How a nanobody comes to fit a bacterial adenine phosphoribosyltransferase

The target is adenine phosphoribosyltransferase from Synechococcus sp., an enzyme that recycles adenine into a nucleotide. The binder is a nanobody, a single antibody domain that grips mainly through three loops, CDR1, CDR2 and CDR3. Every structure and every outcome here is computed by a model, not measured in a laboratory, so whether any of these designs really binds is unknown. Residues are numbered straight along each chain as shown.

Target sequence: MDLKTLIREIPDFPKPGILFRDYTTVLKDPQGWRYSIDRLTELIKPLEPTAIVGIESRGFILGAPLAYQLGLGFVPVRKPGKLPADTHSVEYELEYGSDRLEIHQDALAPGDRVVVVDDLIATGGTASATATLIDRCSATLAGFAFVIELEGLNGRDRLPEVPIISLVSYD

Starting nanobody: QVQLQESGGGLVQAGGSLRLSCKASGIIKRIDILTWYRQAPGKERELVALIFGRATINTVDSVKGRFTISRDNVQNTVYLEMNNLKPEDTAVYYCNADDSRSGIEYWGQGTQVTVSS

Modelled complex:
């Protein structure tokens, strides 16, 4: 499967000089979507995760079916005020400002091994902040999984030294 | 066009050792994940060992401590060192590579490993 033929490119979005890589055209394609989930499942399995963590909101779209296929629970990481119980919270820099992410304090336990999932890695800020949240739960980060990597933004440099899966990459 | 070629398979007695090689030829843009799979007759293909990126190496529990995966980036070659072989390790072994810049997953043709009791 050649996922790049399905990924839509939008020049100058959201601002001039950016070439946006749109994953929604893969999501709507049954064969591309099935390939994405099946391939990520196969590559994640050797990392022996006990839970899948998905980042709001596009990470939910990938993380839920991945957790389901692996027979694991799914744990959401969300923006402030969305989770209804006690949380850990971390502030991080976005490509377009700053924000915070939260996870339930009881979402993970010592002995849990987590793979963090999102559709795309750019600067790595969101993924790095999520790694901090997992550490605060005393769980082990087993790896990251993405469909799209924007190599030129060097997001891997912000991440812990664990396996990082990207199905396709752009420079 | 990228081609993967496995070698080093054959017949070996239980307790013996083999070294499988997988040599990549052609234009390779970015390989992030290199994997060995095996498939025994009548069974599903299973992952045996893989390398994530340049430094992260994993093997599955069934072969942990007996098999070692490594790579030589100069030779564009991936190795699977197989020690203390058991009849249950009998299978066709396949090399697999993901080239993330092309978005293409490449497969070798396979090499037979037969472990006699």
């Amino acid at each position: 499967m050649d996922l790049k033929t399905l990924i839509r490119e939008i020049p100058d979005f959201p601002k001039p000089g950016i070439l946006f890589r749109d994953y929604t055209t893969v999501l709507k394609d049954p064969q591309g979507w099935r390939y994405s989930i099946d391939r990520l499942t196969e590559l994640i399995k050797p990392l022996e995760p006990t839970a899948i963590v998905g980042i709001e909101s596009r990470g939910f779209i990938l993380g839920a079916p991945l957790a389901y296929q692996l027979g694991l629970g799914f744990v959401p990481v969300r923006k402030p005020g969305k989770l209804p119980a006690d949380t850990h919270s971390v502030e991080y820099e976005l490509e377009y400002g700053s924000d915070r992410l939260e996870i339930h304090q009881d979402a993970l336990a010592p002995g849990d091994r987590v793979v963090v999932v999102d559709d795309l890695i750019a600067t790595g800020g969101t993924a790095s902040a999520t790694a901090t949240l997992i550490d605060r739960c005393s769980a082990t980060l087993a790896g990251f999984a993405f469909v799209i990597e924007l190599e030129g933004l060097n997001g891997r440099d912000r991440l812990p030294e664990v396996p990082i899966i990207s199905l396709v990459s752009y420079d | 066009q990228v081609q993967l070629q496995e070698s080093g398979g054959g017949l070996v007695q239980a307790g013996g050792s083999l070294r499988l090689s997988c040599k990549a030829s052609g234009i390779i843009k970015r390989i992030d994940i290199l994997t060995w799979y095996r498939q025994a007759p009548g069974k599903e293909r299973e992952l045996v060992a893989l390398i994530f990126g340049r430094a992260t190496i994993n093997t599955v529990d069934s072969v942990k401590g007996r098999f070692t995966i490594s790579r030589d980036n100069v030779q564009n070659t991936v190795y699977l060192e197989m020690n203390n072989l058991k009849p249950e390790d009998t299978a066709v072994y396949y090399c697999n590579a993901d080239d993330s810049r092309s978005g293409i997953e490449y497969w070798g043709q396979g090499t037979q490993v037969t472990v006699s009791s």

In the starting pose, the nanobody covers a patch of mixed character. The target's Leu43, Pro46, Leu47, Pro163 and Ile165 form a greasy area, met by the binder's Leu47, Leu50 and Phe52. Around it lie charges. In CDR1, the binder's Arg30 pairs with the target's Glu151, while Asp32 pairs with the target's Arg156 but also sits near Glu149, which carries the same charge as Asp32. In CDR3, the binder's Asp98 and Glu105 pair with the target's Arg39, Arg101 pairs with Glu151, and Ser100 bonds backbone to backbone with the target's Ser169. Each mutant below is compared with the best design so far, which at first is this one.

Q: Is the predicted binding of the nanobody to the target lower or higher after p.Gly103Tyr, a substitution in CDR3?

A: Lower, by a large margin, so the best design so far stays as it was. Gly103 only grazes the target's Met1, Asp2, Leu167 and Val168. With tyrosine there, the model no longer settles on a pose it trusts, so there are no new contacts to read. A likely reason is size: a bulky ring is added where glycine has no side chain at all.

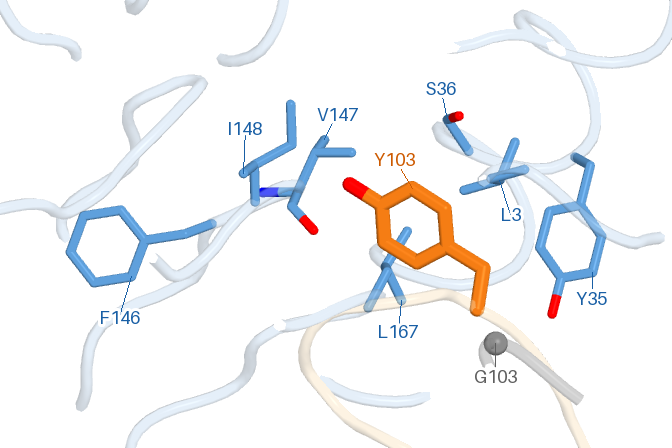
p.Gly103Tyr laid onto the earlier design's pose, with the new side chain in orange and target residues including Leu3, Tyr35 and Leu167 in blue. Dashes in these pictures mark polar contacts in a single prediction; only those that persist from model to model count as bonds in the text.

Q: Say whether p.Asp32Arg, in CDR1, is predicted to raise binding.

A: It does, and by a large margin, so this mutant becomes the best design so far. Asp32 pairs with the target's Arg156 but lies near the like-charged Glu149. Arg32 reverses this: it forms salt bridges with Glu149 and Glu151, and now sits beside Arg156, against which it also rests. Ile33 loses its contact with Ile165, and Asn96 its hydrogen bond to Arg39. The gain probably reflects charge, since a positive side chain suits the two acids here.

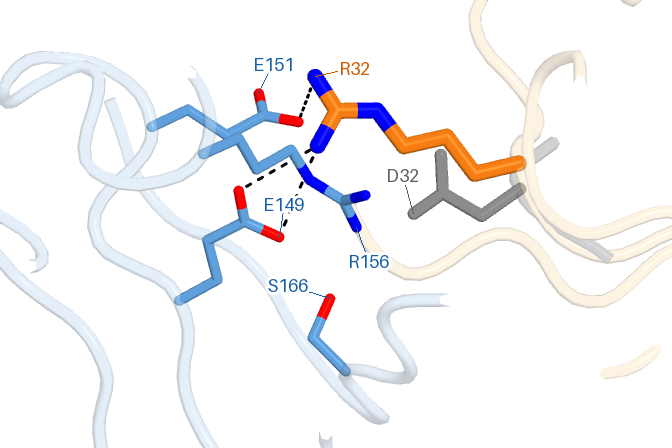
p.Asp32Arg beside the target's Glu149, Glu151, Arg156 and Ser166.

Q: Does the p.Arg32Gln mutant, changed at that same CDR1 position, hold on to the target more tightly in the model?

A: Seemingly not; its predicted grip loosens, and Arg32 stays. Gln32 still rests against the target's Arg156, but both salt bridges, to Glu149 and Glu151, are gone. Ile33 regains Ile165 and Asn96 regains its hydrogen bond to Arg39, yet these do not make up the difference. Glutamine is polar but uncharged, which suggests that the positive charge itself matters here.

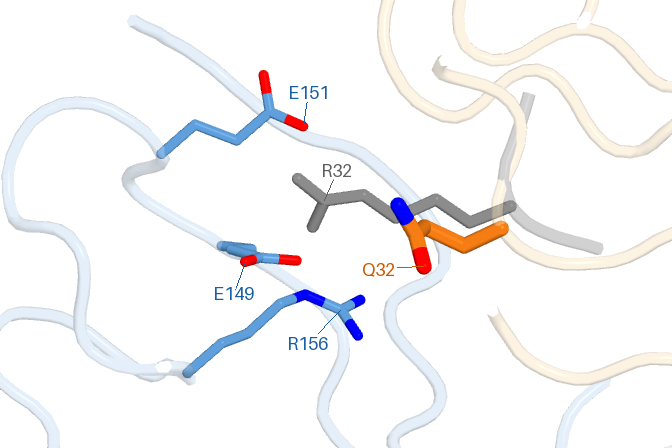
p.Arg32Gln beside the target's Glu149, Glu151 and Arg156.

Q: Predict the direction in which p.Arg30Ser, also in CDR1, shifts affinity for the target.

A: Neither direction; the predicted affinity is about unchanged, and the best design so far is kept. By this stage Arg30 only grazes the target's Glu151, and Ser30 has no lasting contact at all. Asn96 picks up a hydrogen bond to Arg39. Little is lost, perhaps because Arg32 and Arg101 already supply positive charge near Glu151.

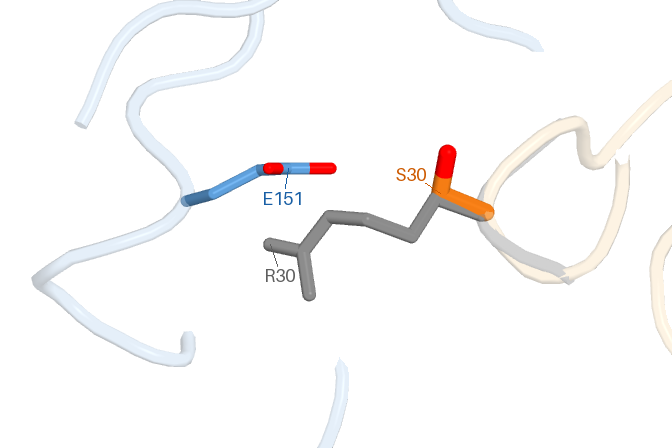
p.Arg30Ser near the target's Glu151.

Q: Determine whether the p.Gly103Asp mutant, altered in CDR3, is predicted to retain, exceed or fall short of the binding of the best design so far.

A: It falls far short, and is not carried forward. Gly103 lies lightly beside the target's Met1, Asp2, Leu3 and Val168. With aspartate in its place, the model finds no pose it can trust. Aspartate is much smaller than tyrosine, so the trouble may start with having any side chain at this spot, though without a reliable pose that remains a guess.

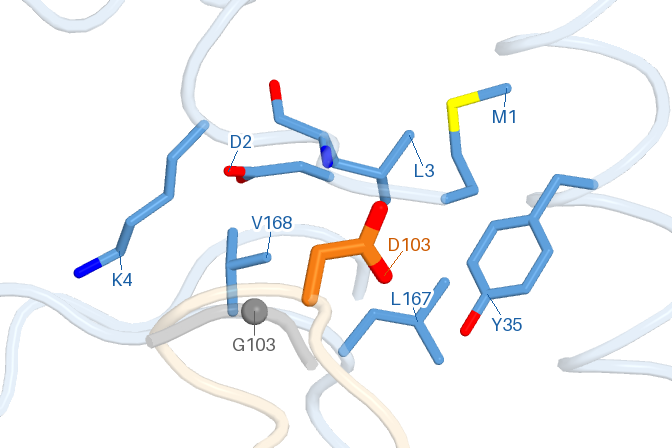
p.Gly103Asp laid onto the earlier design's pose, near the target's Met1, Asp2, Leu3 and Val168.

Q: Does the p.Phe52Ser mutant, changed in CDR2, outperform the best design so far in predicted binding?

A: No, it underperforms by a wide margin, and Phe52 stays. Phe52 lies against the target's Leu43, Leu47, Pro163 and Ile165, in the heart of the greasy area. Ser52 keeps only Pro163. Ile33 gains Ile165 and Asn96 gains a hydrogen bond to Arg39, but the loss outweighs them. Serine is small and polar, so it probably leaves this greasy surface poorly covered.

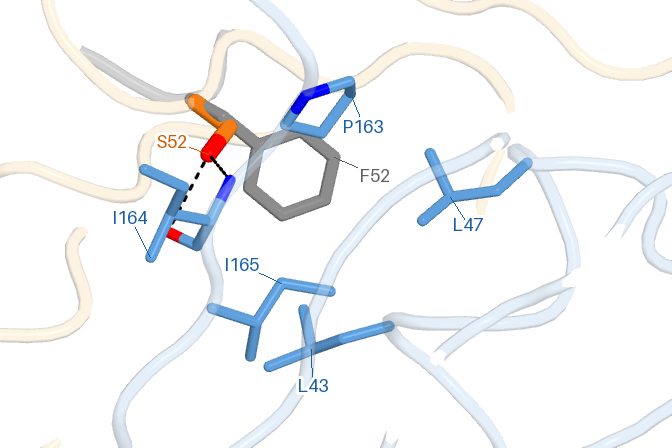
p.Phe52Ser facing the target's Leu43, Leu47, Pro163 and Ile165.

Q: Is the predicted binding lower or higher after p.Ala55Phe, a substitution further along CDR2?

A: Higher, and this mutant becomes the best design so far. Ala55 has no lasting contact with the target. Phe55 reaches Glu161, Val162 and Pro163 and rests against all three. Next to it, Arg54 forms a salt bridge with the target's Glu161, while in CDR3 Arg101 loses one with Asp171. The likeliest reason is the large aromatic ring, which covers surface that alanine leaves bare.

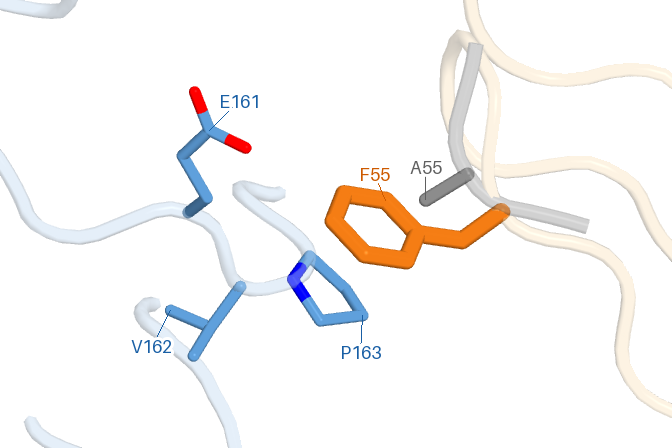
p.Ala55Phe against the target's Glu161, Val162 and Pro163.

Q: Say whether p.Thr35Trp, at the end of CDR1, is predicted to raise binding.

A: It doesn't; it lowers it greatly, and Thr35 is kept. Thr35 makes no lasting contact with the target, so no direct partner is being lost. With tryptophan the model has no trustworthy pose, and the contacts cannot say why. One possibility is that so large a side chain disturbs the nanobody's own packing.

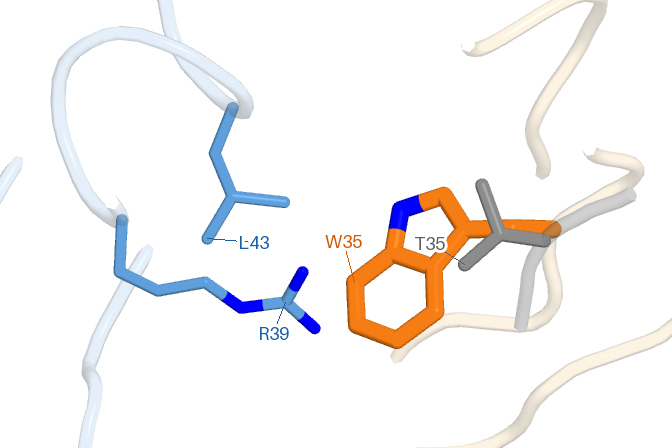
p.Thr35Trp, with the target's Arg39 and Leu43 drawn.

Q: Does the p.Phe52Ile mutant, changed in CDR2, hold on to the target more tightly in the model?

A: Seemingly yes; it is predicted to bind better, and it becomes the best design so far. Ile52 keeps Pro163 and Ile165 but gives up Leu43 and Leu47. Two binder neighbours take these over, Leu50 meeting Leu43 and Ile57 meeting Leu47, while the binder's Leu47 loses touch with the target's Glu42. Isoleucine is smaller than phenylalanine but just as greasy, which may let the neighbours share the surface.

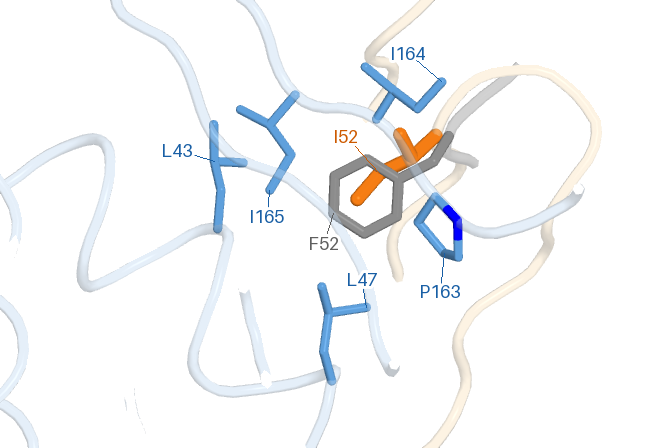
p.Phe52Ile facing the target's Leu43, Leu47, Pro163 and Ile165.

Q: Predict the direction in which p.Ser100Ala, in CDR3, shifts affinity for the target.

A: Neither direction; the predicted affinity stays about level, and Ser100 is kept. Ser100 touches the target's Val168 and bonds to Ser169 twice over, once backbone to backbone and once through its side chain. Ala100 loses only the side-chain bond. That bond therefore seems to add little, perhaps because the backbone pairing remains.

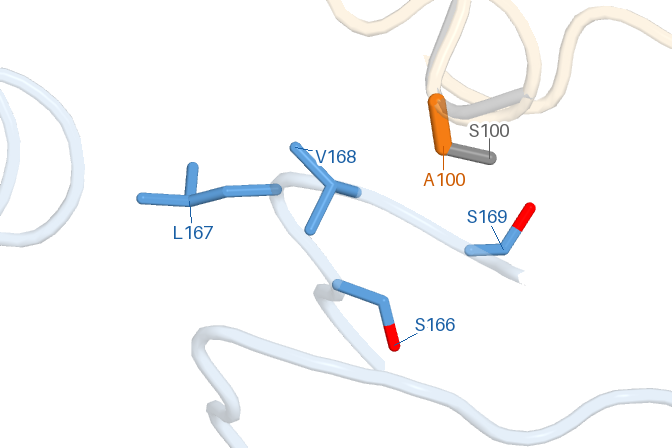
p.Ser100Ala beside the target's Leu167, Val168 and Ser169.

Q: Determine whether p.Gly103Tyr, now made in the improved design, is predicted to retain, exceed or fall short of the binding of the best design so far.

A: It falls short, so Gly103 stays. This time the model does place the mutant. Tyr103 rests against the target's Met1, Asp2 and Tyr35 and forms a hydrogen bond with Tyr35. Meanwhile the binder's Glu105 loses its own hydrogen bond and contact with Tyr35, and its packing against Arg39. The bulky newcomer probably gains its contacts at its neighbour's expense.

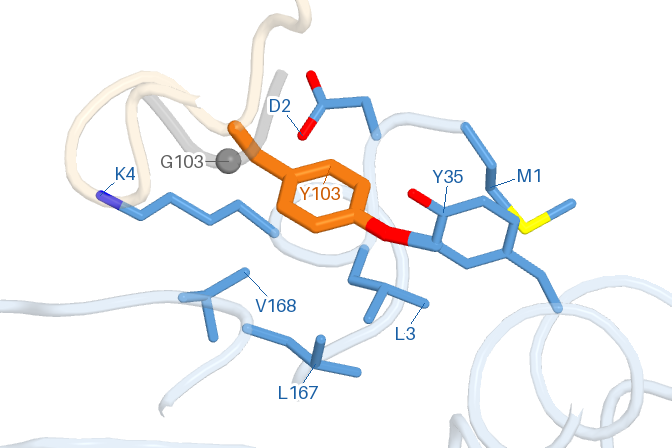
p.Gly103Tyr among the target's Met1, Asp2 and Tyr35.

Q: Does the p.Arg54Asn mutant, changed in CDR2, outperform the best design so far in predicted binding?

A: No, they perform alike, and Arg54 is kept. In the current pose Arg54 only skims the target's Glu161, and Asn54 has no lasting contact. Removing the charge costs little, presumably because so weak a touch contributes little.

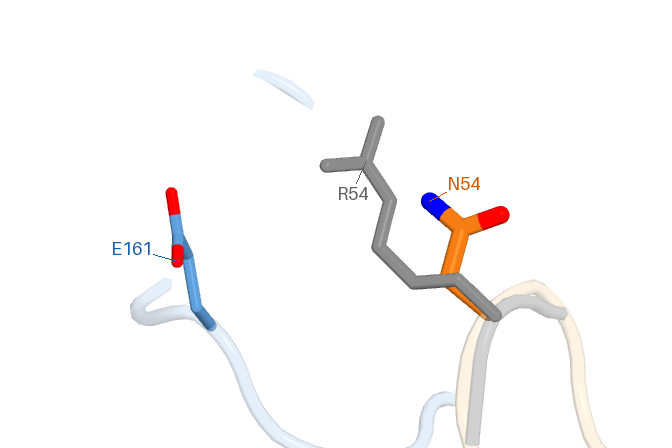
p.Arg54Asn near the target's Glu161.

Q: Is the predicted binding lower or higher after p.Ser100Thr, in CDR3?

A: Neither; it is essentially the same, and the best design so far stands. Thr100 keeps everything Ser100 has, namely Val168, the backbone pairing with Ser169 and the further hydrogen bond to Ser169. It also reaches Leu167. One extra methyl group seems to be tolerated here without bringing a clear benefit.

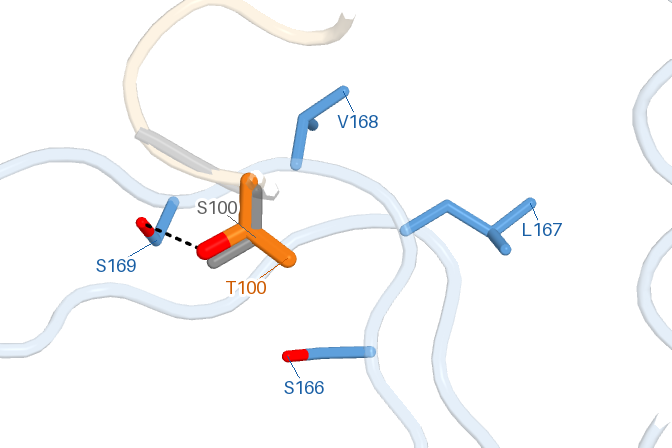
p.Ser100Thr beside the target's Leu167, Val168 and Ser169.

Q: Say whether p.Leu50Tyr, in CDR2, is predicted to raise binding.

A: It doesn't; it lowers it, and Leu50 stays. Tyr50 still rests against the target's Leu43 and Pro46, and its side chain adds a hydrogen bond to the backbone of Leu43. Nearby, the binder's Leu47 meets Glu42 and Ile52 meets Ile164. On contacts alone this looks like a gain, so they do not explain the result. Tyrosine's greater bulk may carry a cost that they don't show.

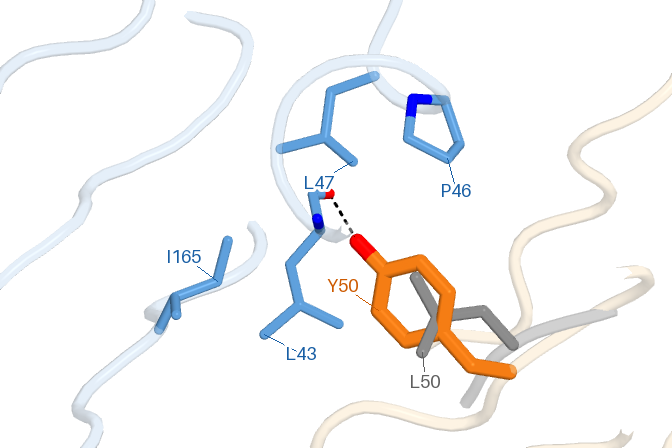
p.Leu50Tyr facing the target's Leu43, Pro46 and Leu47.

Q: Does the p.Ser100Phe mutant, changed in CDR3, hold on to the target more tightly in the model?

A: Seemingly not; its predicted grip loosens, and Ser100 is kept. Phe100 spreads over the target's Glu151, Ser166, Val168 and Ser169 and keeps the backbone pairing, but loses the side-chain bond to Ser169. In CDR2, Leu50 loses its contact with Leu43. As alanine does without that same side-chain bond at no clear cost, the size of the ring is the likelier problem.

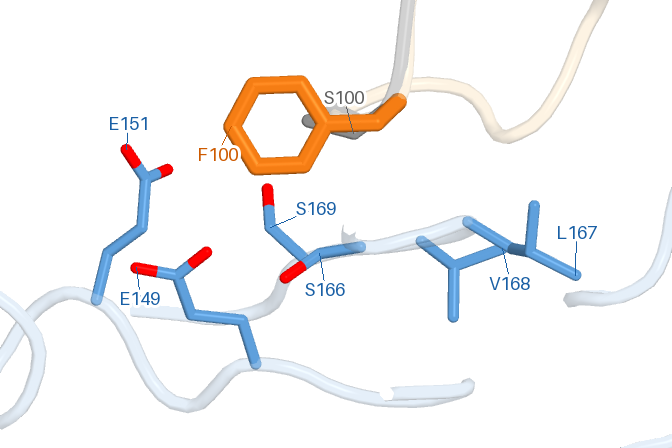
p.Ser100Phe among the target's Glu151, Ser166, Val168 and Ser169.

Q: Predict the direction in which p.Arg54Met, in CDR2, shifts affinity for the target.

A: Neither direction; affinity is predicted to be about unchanged, and Arg54 remains. Met54, like asparagine before it, has no lasting contact with the target, and the light touch on Glu161 disappears. A greasy side chain and a polar one fare alike, which suggests that this position has little influence.

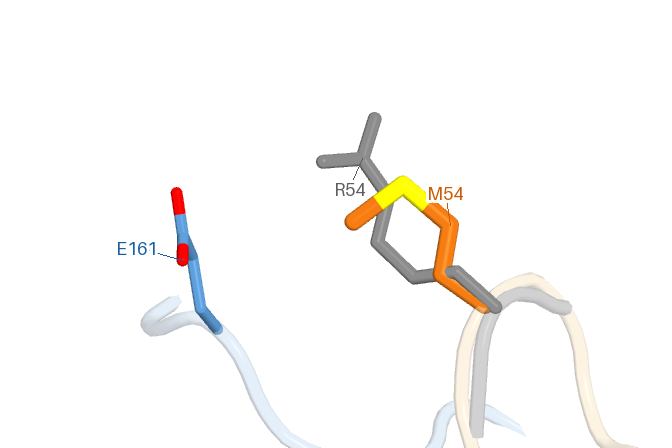
p.Arg54Met near the target's Glu161.

Q: Determine whether the p.Leu50Asn mutant, altered in CDR2, is predicted to retain, exceed or fall short of the binding of the best design so far.

A: It falls short, and Leu50 stays. Leu50 rests against the target's Leu43 and Pro46, whereas Asn50 merely brushes Leu43 and no longer reaches Pro46. A short polar side chain is probably a poor match for these two greasy residues.

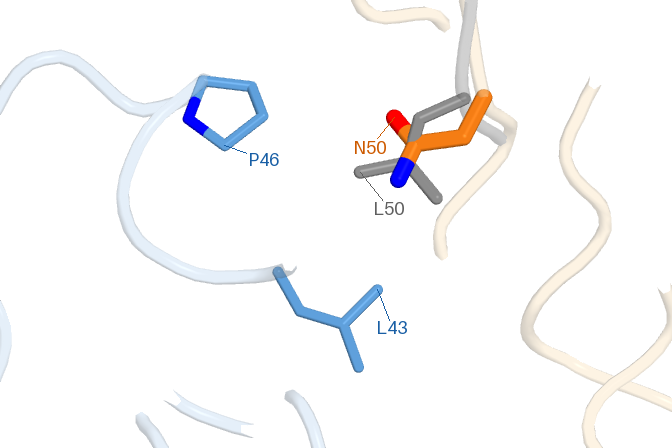
p.Leu50Asn facing the target's Leu43 and Pro46.

Q: Does the p.Ile104Arg mutant, changed in CDR3, outperform the best design so far in predicted binding?

A: No, they perform alike, and Ile104 is kept. Ile104 only grazes the target's Asp2, while Arg104 lies against it and forms a salt bridge. Such a bond might be expected to help, but the prediction shows no clear gain. Perhaps the cost of stripping water from both charges cancels the benefit; the contacts cannot settle it.

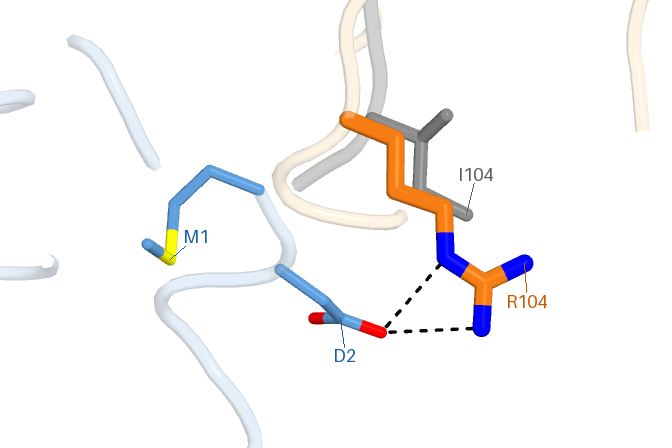
p.Ile104Arg near the target's Met1 and Asp2.

The best design overall is therefore the one carrying p.Asp32Arg, p.Ala55Phe and p.Phe52Ile. Together they are predicted to bind far better than the starting nanobody, and the model is confident in the final interface.

Final nanobody: QVQLQESGGGLVQAGGSLRLSCKASGIIKRIRILTWYRQAPGKERELVALIIGRFTINTVDSVKGRFTISRDNVQNTVYLEMNNLKPEDTAVYYCNADDSRSGIEYWGQGTQVTVSS

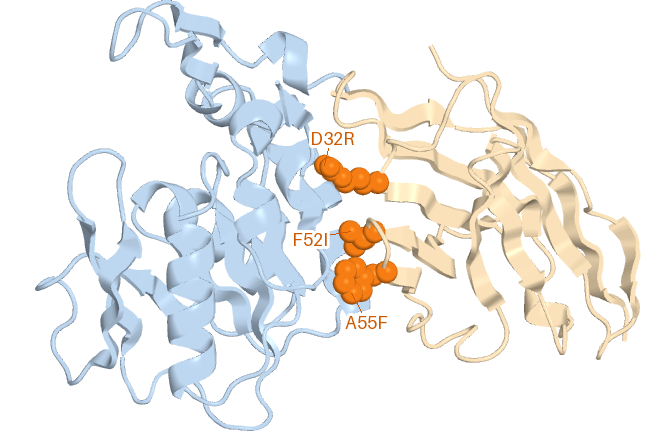
The whole final complex, with the target in pale blue, the nanobody in pale orange, and the side chains that differ from the start as orange spheres.

What does this target want from a binder? The predictions favor matching each part of the patch in kind. Beside the target's Glu149 and Glu151, binder position 32 wants a positive charge: arginine is predicted to do much better than aspartate and better than neutral glutamine. In the final pose Arg32 pairs with Glu151 alone. Position 30 nearby matters little once Arg32 is in place.

The greasy area around Leu43, Pro46, Leu47, Pro163 and Ile165 wants greasy side chains of the right size. At position 52 isoleucine is favored over phenylalanine, and serine is to be avoided. At position 50 leucine is favored over both tyrosine and asparagine, even though tyrosine keeps the contacts. At position 55 a large aromatic ring is favored over alanine, as it covers Glu161, Val162 and Pro163. Position 54 can vary freely among the residues tried.

In CDR3, position 100 should stay small: serine, alanine and threonine are predicted to be about equal, while phenylalanine is worse. Position 103 is best left as glycine, since both tyrosine and aspartate are predicted to weaken binding. A new salt bridge from position 104 to Asp2 brings no clear gain, a reminder that an added contact is not always an added benefit. Position 35, which does not touch the target, should not take a tryptophan. The pairings of Asp98 and Glu105 with the target's Arg39, and of Arg101 with Glu151, persist in the final design. None of these three residues is varied here, so keeping them is a sensible caution and not a tested rule.